# Edits to a minibinder against a pentapeptide repeat protein

The target was a pentapeptide repeat protein from Catenulispora.

Target sequence: MISMPSSQPIPPARPDLPPLAELAPLDSRVRDEGQYEYQRVSEVSWDDVFASHARFSQCLLAEVTVVGGEWSKTTFADVRLEDSRLLGPDLSASHWRDTELVRGIASGVQWHDADVRRVHFDQVKLDAVNFRGAALTDVVFTDCLLREADFGGAKLTRVRFPGCTFEEADFSRAKLADVDLRGARLHFKAGLDALRGATIDGGQLVELAPAIAAHLGLRIG

Starting binder sequence: DPVLEQMVAKYMELDDKLAASGLSKEQKDDKRKEVVKVLLAQMRGKISDEEAFRQVREIFAQV

In silico complex, binder last:
């Protein structure tokens, strides 16, 4: 083979977290413009909280359930979320960097206009997540289910999806630069024309053929 | 909290039902918001666990 063989994408570096013993327990109360640093939380439910413009830095959030709430413009930097459930929070225009989300679910999450940099989604079920207008840079989704994910108008730069399953994904008006879809099962609802420049393999081409034919108006007898 | 876990499991079941439905994106969003409201009421103690399960079942019947 003349070219370098494809290899598994390298996830972003893990968050810069001190050892668990050095993380102080977080007060379960979260609020607007709150700043939380070097803290851990476990088995907490945050229901309909107002946490706009908050900042989590170098925190471990384990087994957290978030139900609704106003989390717009909140920052997560060097954070690990694990085994957590995000059920419908408004995380619009939030900022995520050097962060990992491992296992758990995110359903109905509003991430429109979010800025997501150097983030790893690992084994997360992402149902009906709204990334409209978001900017994702240096992001890896590993073994995720992206069911009805909406990337409408989003900008994806250096994004990879190893082991992922797309179901009814929408890429309308998305802009892709160095996006690698290899290793994913592909089923798109809309936005095939926006996949310009994305990388797929031959098996995925076969998988997409009916959608491509329909997009071109071909009649199949 | 075993009740919270059961309600989260019901929410995940809703996701599966919505994905299999012919509902519009807006209708699906509305159903998710309805279940979130039930979860919030339950977590705040405004309705009993039994009432929360009943209300979720009614929402499922519309899907």
């Amino acid at each position: 083979m003349i070219s370098m063989p494809s290899s598994q994408p390298i996830p972003p570096a893990r968050p810069d977290l001190p050892p668990l013993a050095e993380l102080a327990p977080l007060d379960s109360r979260v609020r607007d413009e709150g700043q939380y640093e070097y803290q851990r939380v476990s088995e907490v439910s945050w229901d309909d909280v107002f946490a706009s413009h908050a900042r989590f830095s170098q925190c471990l959030l384990a087994e957290v359930t978030v139900v609704g709430g106003e989390w717009s413009k909140t920052t997560f930097a060097d954070v690990r979320l694990e085994d957590s459930r995000l059920l419908g929070p408004d995380l619009s225009a939030s900022h995520w960097r050097d962060t990992e989300l491992v296992r758990g679910i995110a359903s109905g999450v509003q991430w429109h206009d979010a800025d997501v940099r150097r983030v790893h989604f690992d084994q997360v079920k992402l149902d009906a997540v709204n990334f409209r207008g978001a900017a994702l840079t240096d992001v890896v989704f590993t073994d995720c289910l992206l069911r009805e994910a909406d990337f409408g108008g989003a900008k994806l730069t250096r994004v990879r999806f190893p082991g992922c399953t797309f179901e009814e994904a929408d890429f309308s008006r998305a802009k892709l630069a160095d996006v690698d879809l290899r290793g994913a099962r592909l089923h798109f609802k809309a936005g095939l024309d926006a996949l310009r420049g994305a990388t797929i393999d031959g098996g995925q081409l076969v998988e997409l053929a009916p959608a491509i034919a329909a997009h071109l108006g071909l009649r199949i007898g | 909290d075993p009740v919270l876990e059961q309600m989260v499991a019901k929410y995940m079941e809703l996701d599966d039902k919505l994905a299999a439905s012919g509902l519009s994106k807006e209708q699906k969003d509305d159903k998710r918001k309805e279940v979130v409201k039930v979860l919030l009421a339950q977590m705040r103690g405004k309705i009993s666990d039994e009432e929360a399960f009943r209300q979720v079942r009614e929402i499922f019947a519309q899907v």

Nothing was measured in a lab: every structure and every effect described here was a computed prediction.

## Helix 2 and the target's Asp47 and Asp48

The L4H/L40K mutant was predicted to engage the target less strongly than the starting binder did. On binder helix 2, Leu40 had rested against the target's Asp47, Asp48 and Val67. Lys40 formed a salt bridge with Asp48 but left the other two, and binder Arg44 lost its bridge to Asp47. On helix 1, His4 added a hydrogen bond to target Ser45. The new polar contacts may not have repaid the losses, though the two edits could not be judged separately. The starting binder remained the working design.

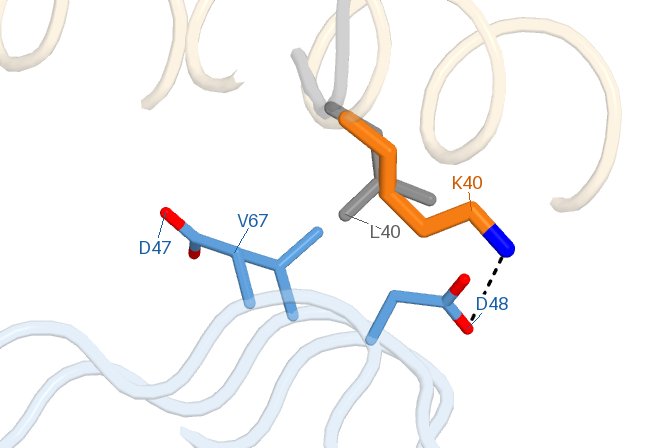
The L40K edit, with the old side chain in gray, the new one in orange, and target Asp47, Asp48 and Val67 in blue. Each close-up shows one of several predicted models, with close polar atoms joined by dashes; a bond that most other predictions lack is treated as absent in the text.

With E34Q/L40I in place, the binder was expected to bind more readily than the working design. Binder position 34 made no lasting target contact before or after. Ile40 stayed against target Asp48 and Val67 but left Asp47, while binder Arg44 gave up its packing and salt bridge with Asp48 and gained a hydrogen bond to the Asp47 backbone. Isoleucine branches closer to the main chain than leucine, which may have let the neighbouring arginine settle differently. Both edits entered the working design.

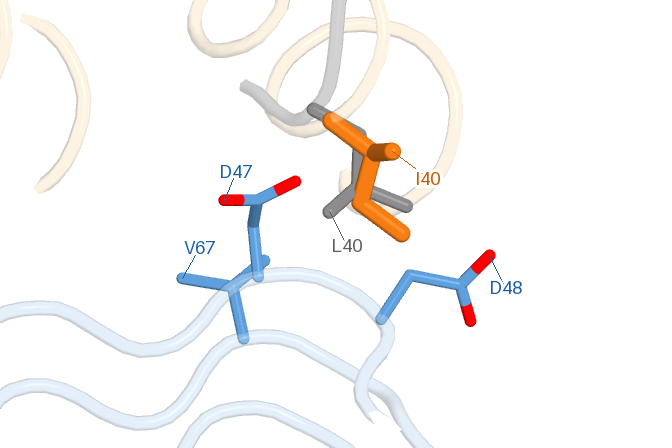
The L40I edit beside target Asp47, Asp48 and Val67.

The predicted effect of E26F/I40L was to reduce engagement relative to the working design. The restored Leu40 touched target Asp47 again, and binder Arg44 recovered its salt bridge with Asp48. Neither Glu26 nor Phe26 of the binder held a steady target contact. Together with the previous mutant, this suggested that isoleucine suited position 40 better, although each comparison included a second edit. The mutant was set aside.

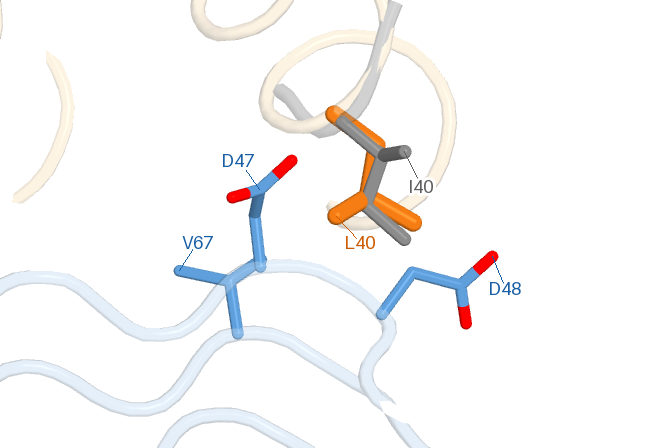
The I40L edit beside target Asp47, Asp48 and Val67.

## Helix 1 along the target's strands

D15R was likely, by prediction, to be highly detrimental to binding. Binder Asp15 had hydrogen-bonded to target Ser107 while lying against Asp127, another negative charge, so a positive residue might have seemed a natural fit. Arg15, however, touched Asp127 without forming a salt bridge, lost the hydrogen bond and approached the target's positive Arg147. Binder Asp16 also lost its bridge to target Lys125. Among these mixed charges, the edit probably exchanged one repulsion for another and disturbed a neighbour. It was not kept.

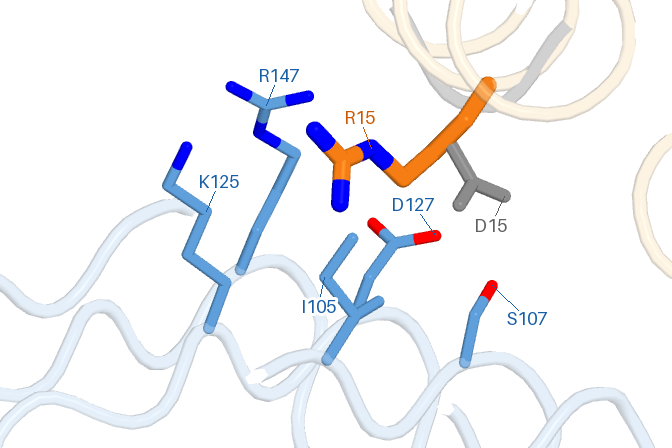
The D15R edit among target Ile105, Ser107, Lys125, Asp127 and Arg147.

The E5V mutant was modelled as engaging the target far less strongly than the working design did. Binder Glu5 had formed a salt bridge with target Arg85, whereas the short, uncharged Val5 found no regular partner. A new contact between binder Leu4 and target Thr65 apparently did little to replace that charge pair, and Glu5 stayed.

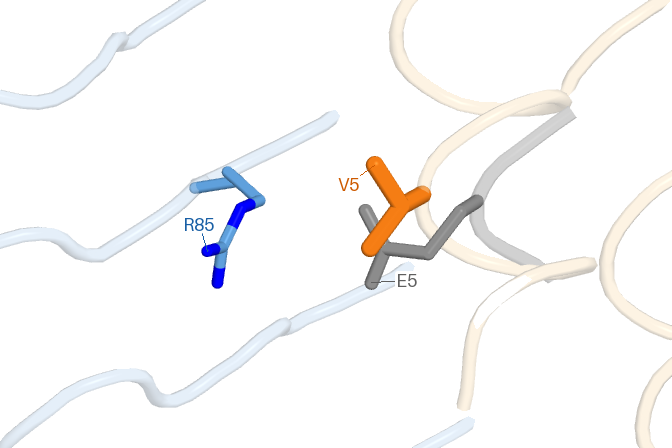
The E5V edit beside target Arg85.

Carrying Y11E, the binder was predicted to bind much less readily. The binder's Tyr11 had lain against target Leu87 and Ser107 and made a hydrogen bond to the serine. The mutant could not be placed reliably on the target, so its contacts were unknown. A plausible reading was that a charged carboxylate, which is costly to remove from water, made a poor substitute for a broad ring next to leucine. Tyr11 was retained.

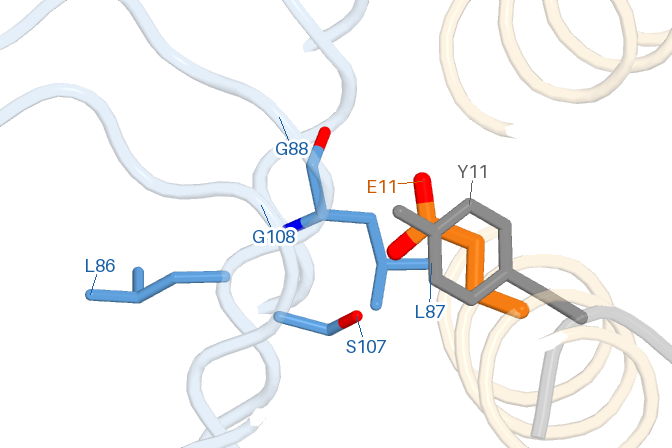
The Y11E mutant laid onto the earlier design's pose, near target Leu86, Leu87, Gly88, Ser107 and Gly108.

## Around the target's Leu87, Ser107 and Asp127

The computed effect of L39M was improved engagement relative to the working design. Binder Leu39 had touched only Val67 on the target, while Met39 reached both Val67 and Leu87. Binder Leu4 also settled against target Thr65. The longer, more flexible methionine seemed able to span two hydrophobic residues on neighbouring strands, and the edit was carried forward.

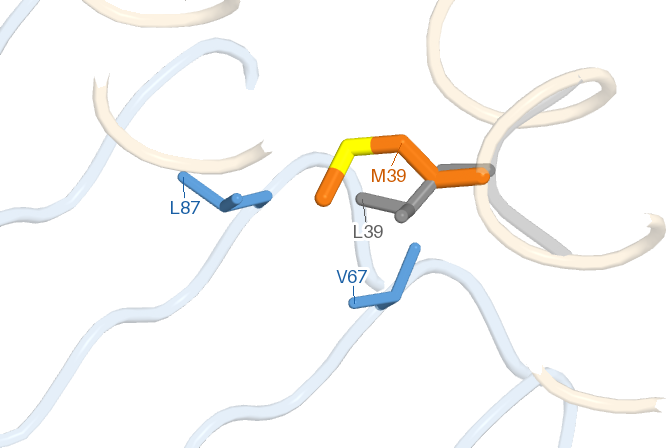
The L39M edit beside target Val67 and Leu87.

D15A was predicted to be beneficial for binding relative to the updated working design. Binder Ala15 only grazed target Ser107, Asp127 and Arg147, so the hydrogen bond to Ser107 disappeared, but so did the close approach of two negative charges. Binder Met12 gained a contact with target Lys125. Relief from repulsion probably outweighed the lost bond. This also fitted D15R: aspartate and arginine each met a like charge here, while alanine met none. D15A joined the working design.

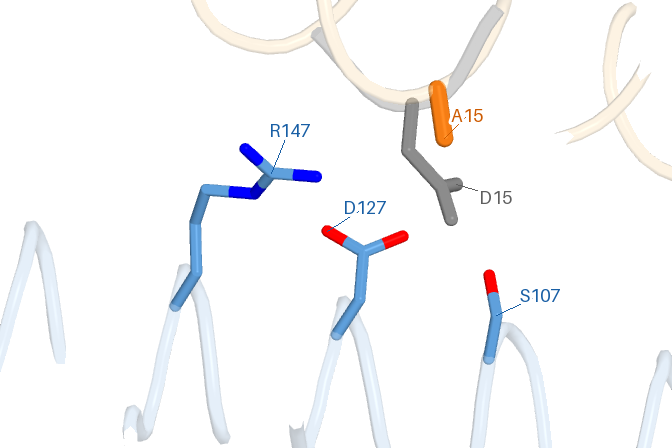
The D15A edit near target Ser107, Asp127 and Arg147.

The Y11S/M12D mutant was expected to engage the target far less strongly than the working design did. Binder Tyr11 had covered target Leu87 and Ser107, and binder Met12 had lain against target Ile105 and Lys125. No trustworthy arrangement of the complex emerged for the mutant. Two short, polar side chains presumably removed much of this nonpolar contact, though each edit's share was unknown. Both were dropped.

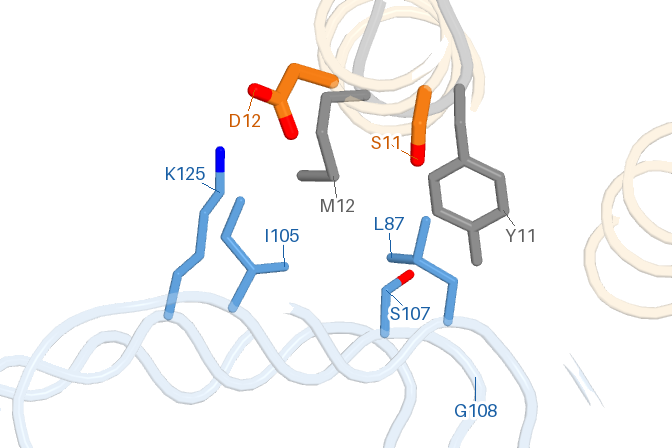
The Y11S/M12D mutant laid onto the earlier design's pose, near target Leu87, Ile105, Ser107, Gly108 and Lys125.

## The charged ends of the interface

With K28D/M43L, the binder was modelled as binding much less readily. At one end of the interface, binder Lys28 had formed a salt bridge with target Glu148. At the other, binder Met43 had leaned on target Asp47 and Val67. The mutant's placement was too uncertain to show new contacts. Asp28 could have repelled Glu148, and the branched Leu43 could have fitted less well, but neither cause was isolated. The working design was unchanged.

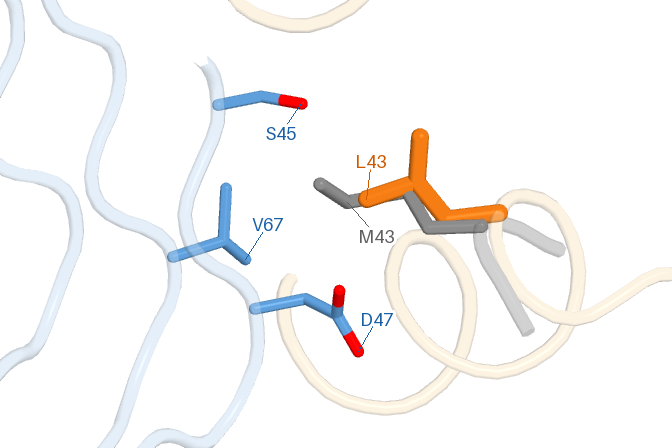
The M43L edit, with the mutant laid onto the earlier design's pose, near target Ser45, Asp47 and Val67.

The predicted effect of D16Y was reduced engagement. Binder Asp16 had bridged two positive target residues, Lys125 and Arg147, whereas Tyr16 merely brushed Arg147. Binder Met12 also left Lys125, and binder Lys25 lost its salt bridge with target Asp150. A small acid appeared to suit this basic pair better than a bulky neutral ring, and Asp16 stayed.

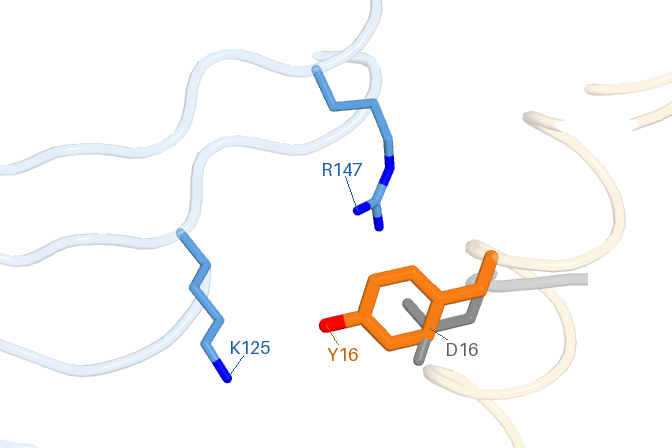
The D16Y edit beside target Lys125 and Arg147.

M43R was computed to be roughly neutral for binding. Binder Arg43 made a salt bridge with target Asp47 but gave up methionine's contact with Val67. Meanwhile binder Arg44 lost its own bridge to Asp47, and binder Ile40 came away from Val67. The new charge pair thus seemed to replace an existing one, with gains and losses about cancelling. The edit was not adopted.

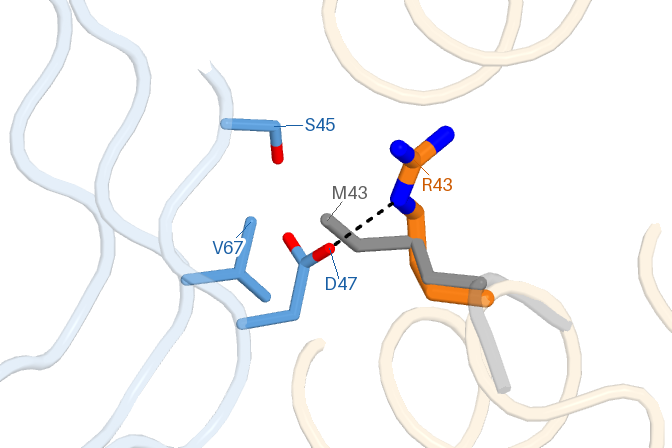
The M43R edit beside target Ser45, Asp47 and Val67.

The E5Q/A19E mutant was predicted to engage the target less strongly than the working design did. Binder Gln5, similar to glutamate in shape but uncharged, lost the salt bridge with target Arg85, and binder Val8 left that arginine too. Binder Glu19 still touched target Arg147, as alanine had, but brought its charge near target Glu167. The bridge from binder Lys25 to target Asp150 also disappeared. The loss at position 5 echoed E5V, although repulsion at position 19 could have contributed. Neither edit was kept.

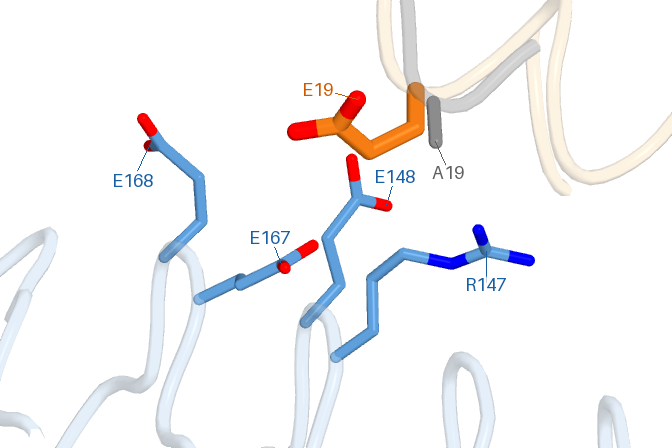
The A19E edit near target Arg147, Glu148, Glu167 and Glu168.

## The nonpolar middle of the interface

Given Y11F, the binder was expected to bind about as before. Binder Phe11 kept the contacts with target Leu87 and Ser107 but lacked tyrosine's hydrogen bond to the serine. Set beside the large predicted losses in mutants with glutamate or serine here, this implied that the ring mattered more than its hydroxyl group. The working design kept Tyr11.

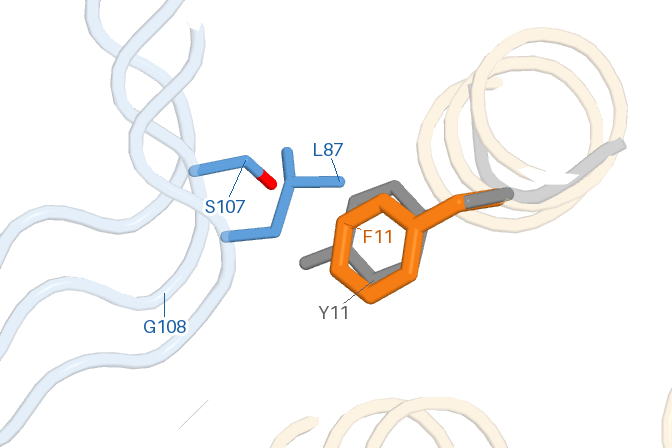
The Y11F edit beside target Leu87, Ser107 and Gly108.

The modelled effect of M12V/V36I was to leave engagement comparable to that of the working design. Binder Val12 scarcely reached target Ile105 and Lys125, where methionine had packed. Conversely, binder Ile36 settled onto target Val67 and Leu87, which valine had only skimmed. Binder Lys25 lost its bridge to target Asp150. Packing gained on one helix may have offset packing lost on the other, or both edits may have mattered little. Neither was carried forward.

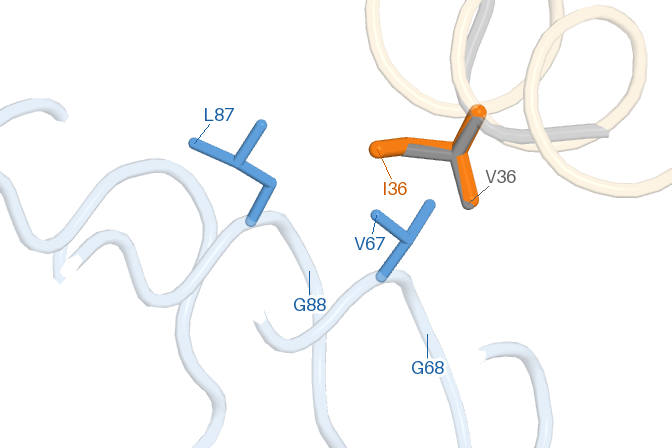
The V36I edit near target Val67, Gly68, Leu87 and Gly88.

## The interface as a whole

The best design overall carried D15A/E34Q/L39M/L40I and was predicted to bind far better than the starting binder, with a confidently modelled interface.

Final binder sequence: DPVLEQMVAKYMELADKLAASGLSKEQKDDKRKQVVKVMIAQMRGKISDEEAFRQVREIFAQV

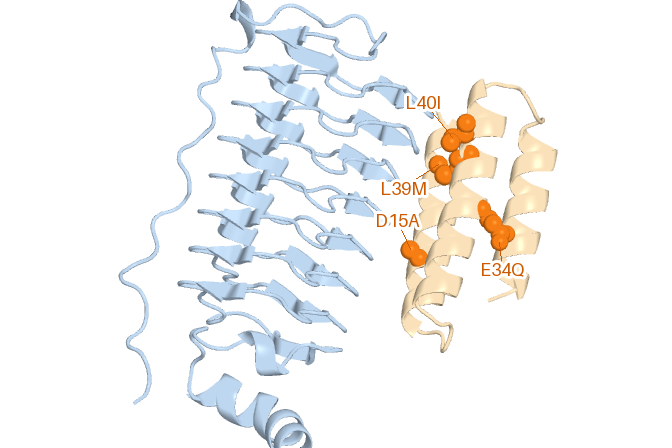
The whole final complex, with the target in pale blue, the binder in pale orange and the side chains that differ from the start as orange spheres.

The predictions favored a binder that covered the target's Val67, Leu87 and Ile105 with nonpolar side chains. That meant an aromatic ring at binder position 11, either tyrosine or phenylalanine, methionine at 39 and probably isoleucine at 40. The binder's Val8, Met12 and Met43 added packing, although position 43 tolerated arginine and position 12 tolerated valine when paired with Ile36.

Around this patch, the predictions favored complementary charges, most clearly an acid at binder position 5 for target Arg85 and another at 16 for target Lys125 and Arg147. The best design also paired binder Lys25, Lys28 and Arg44 with target Asp150, Glu148 and Asp47, respectively, though none of these was edited alone. Binder position 15, near both an acid and a base on the target, fared best with small, neutral alanine. The changes to avoid, by these predictions, were a charge at 15, a short polar or acidic residue in place of the ring at 11, and removal of the acids at 5 and 16.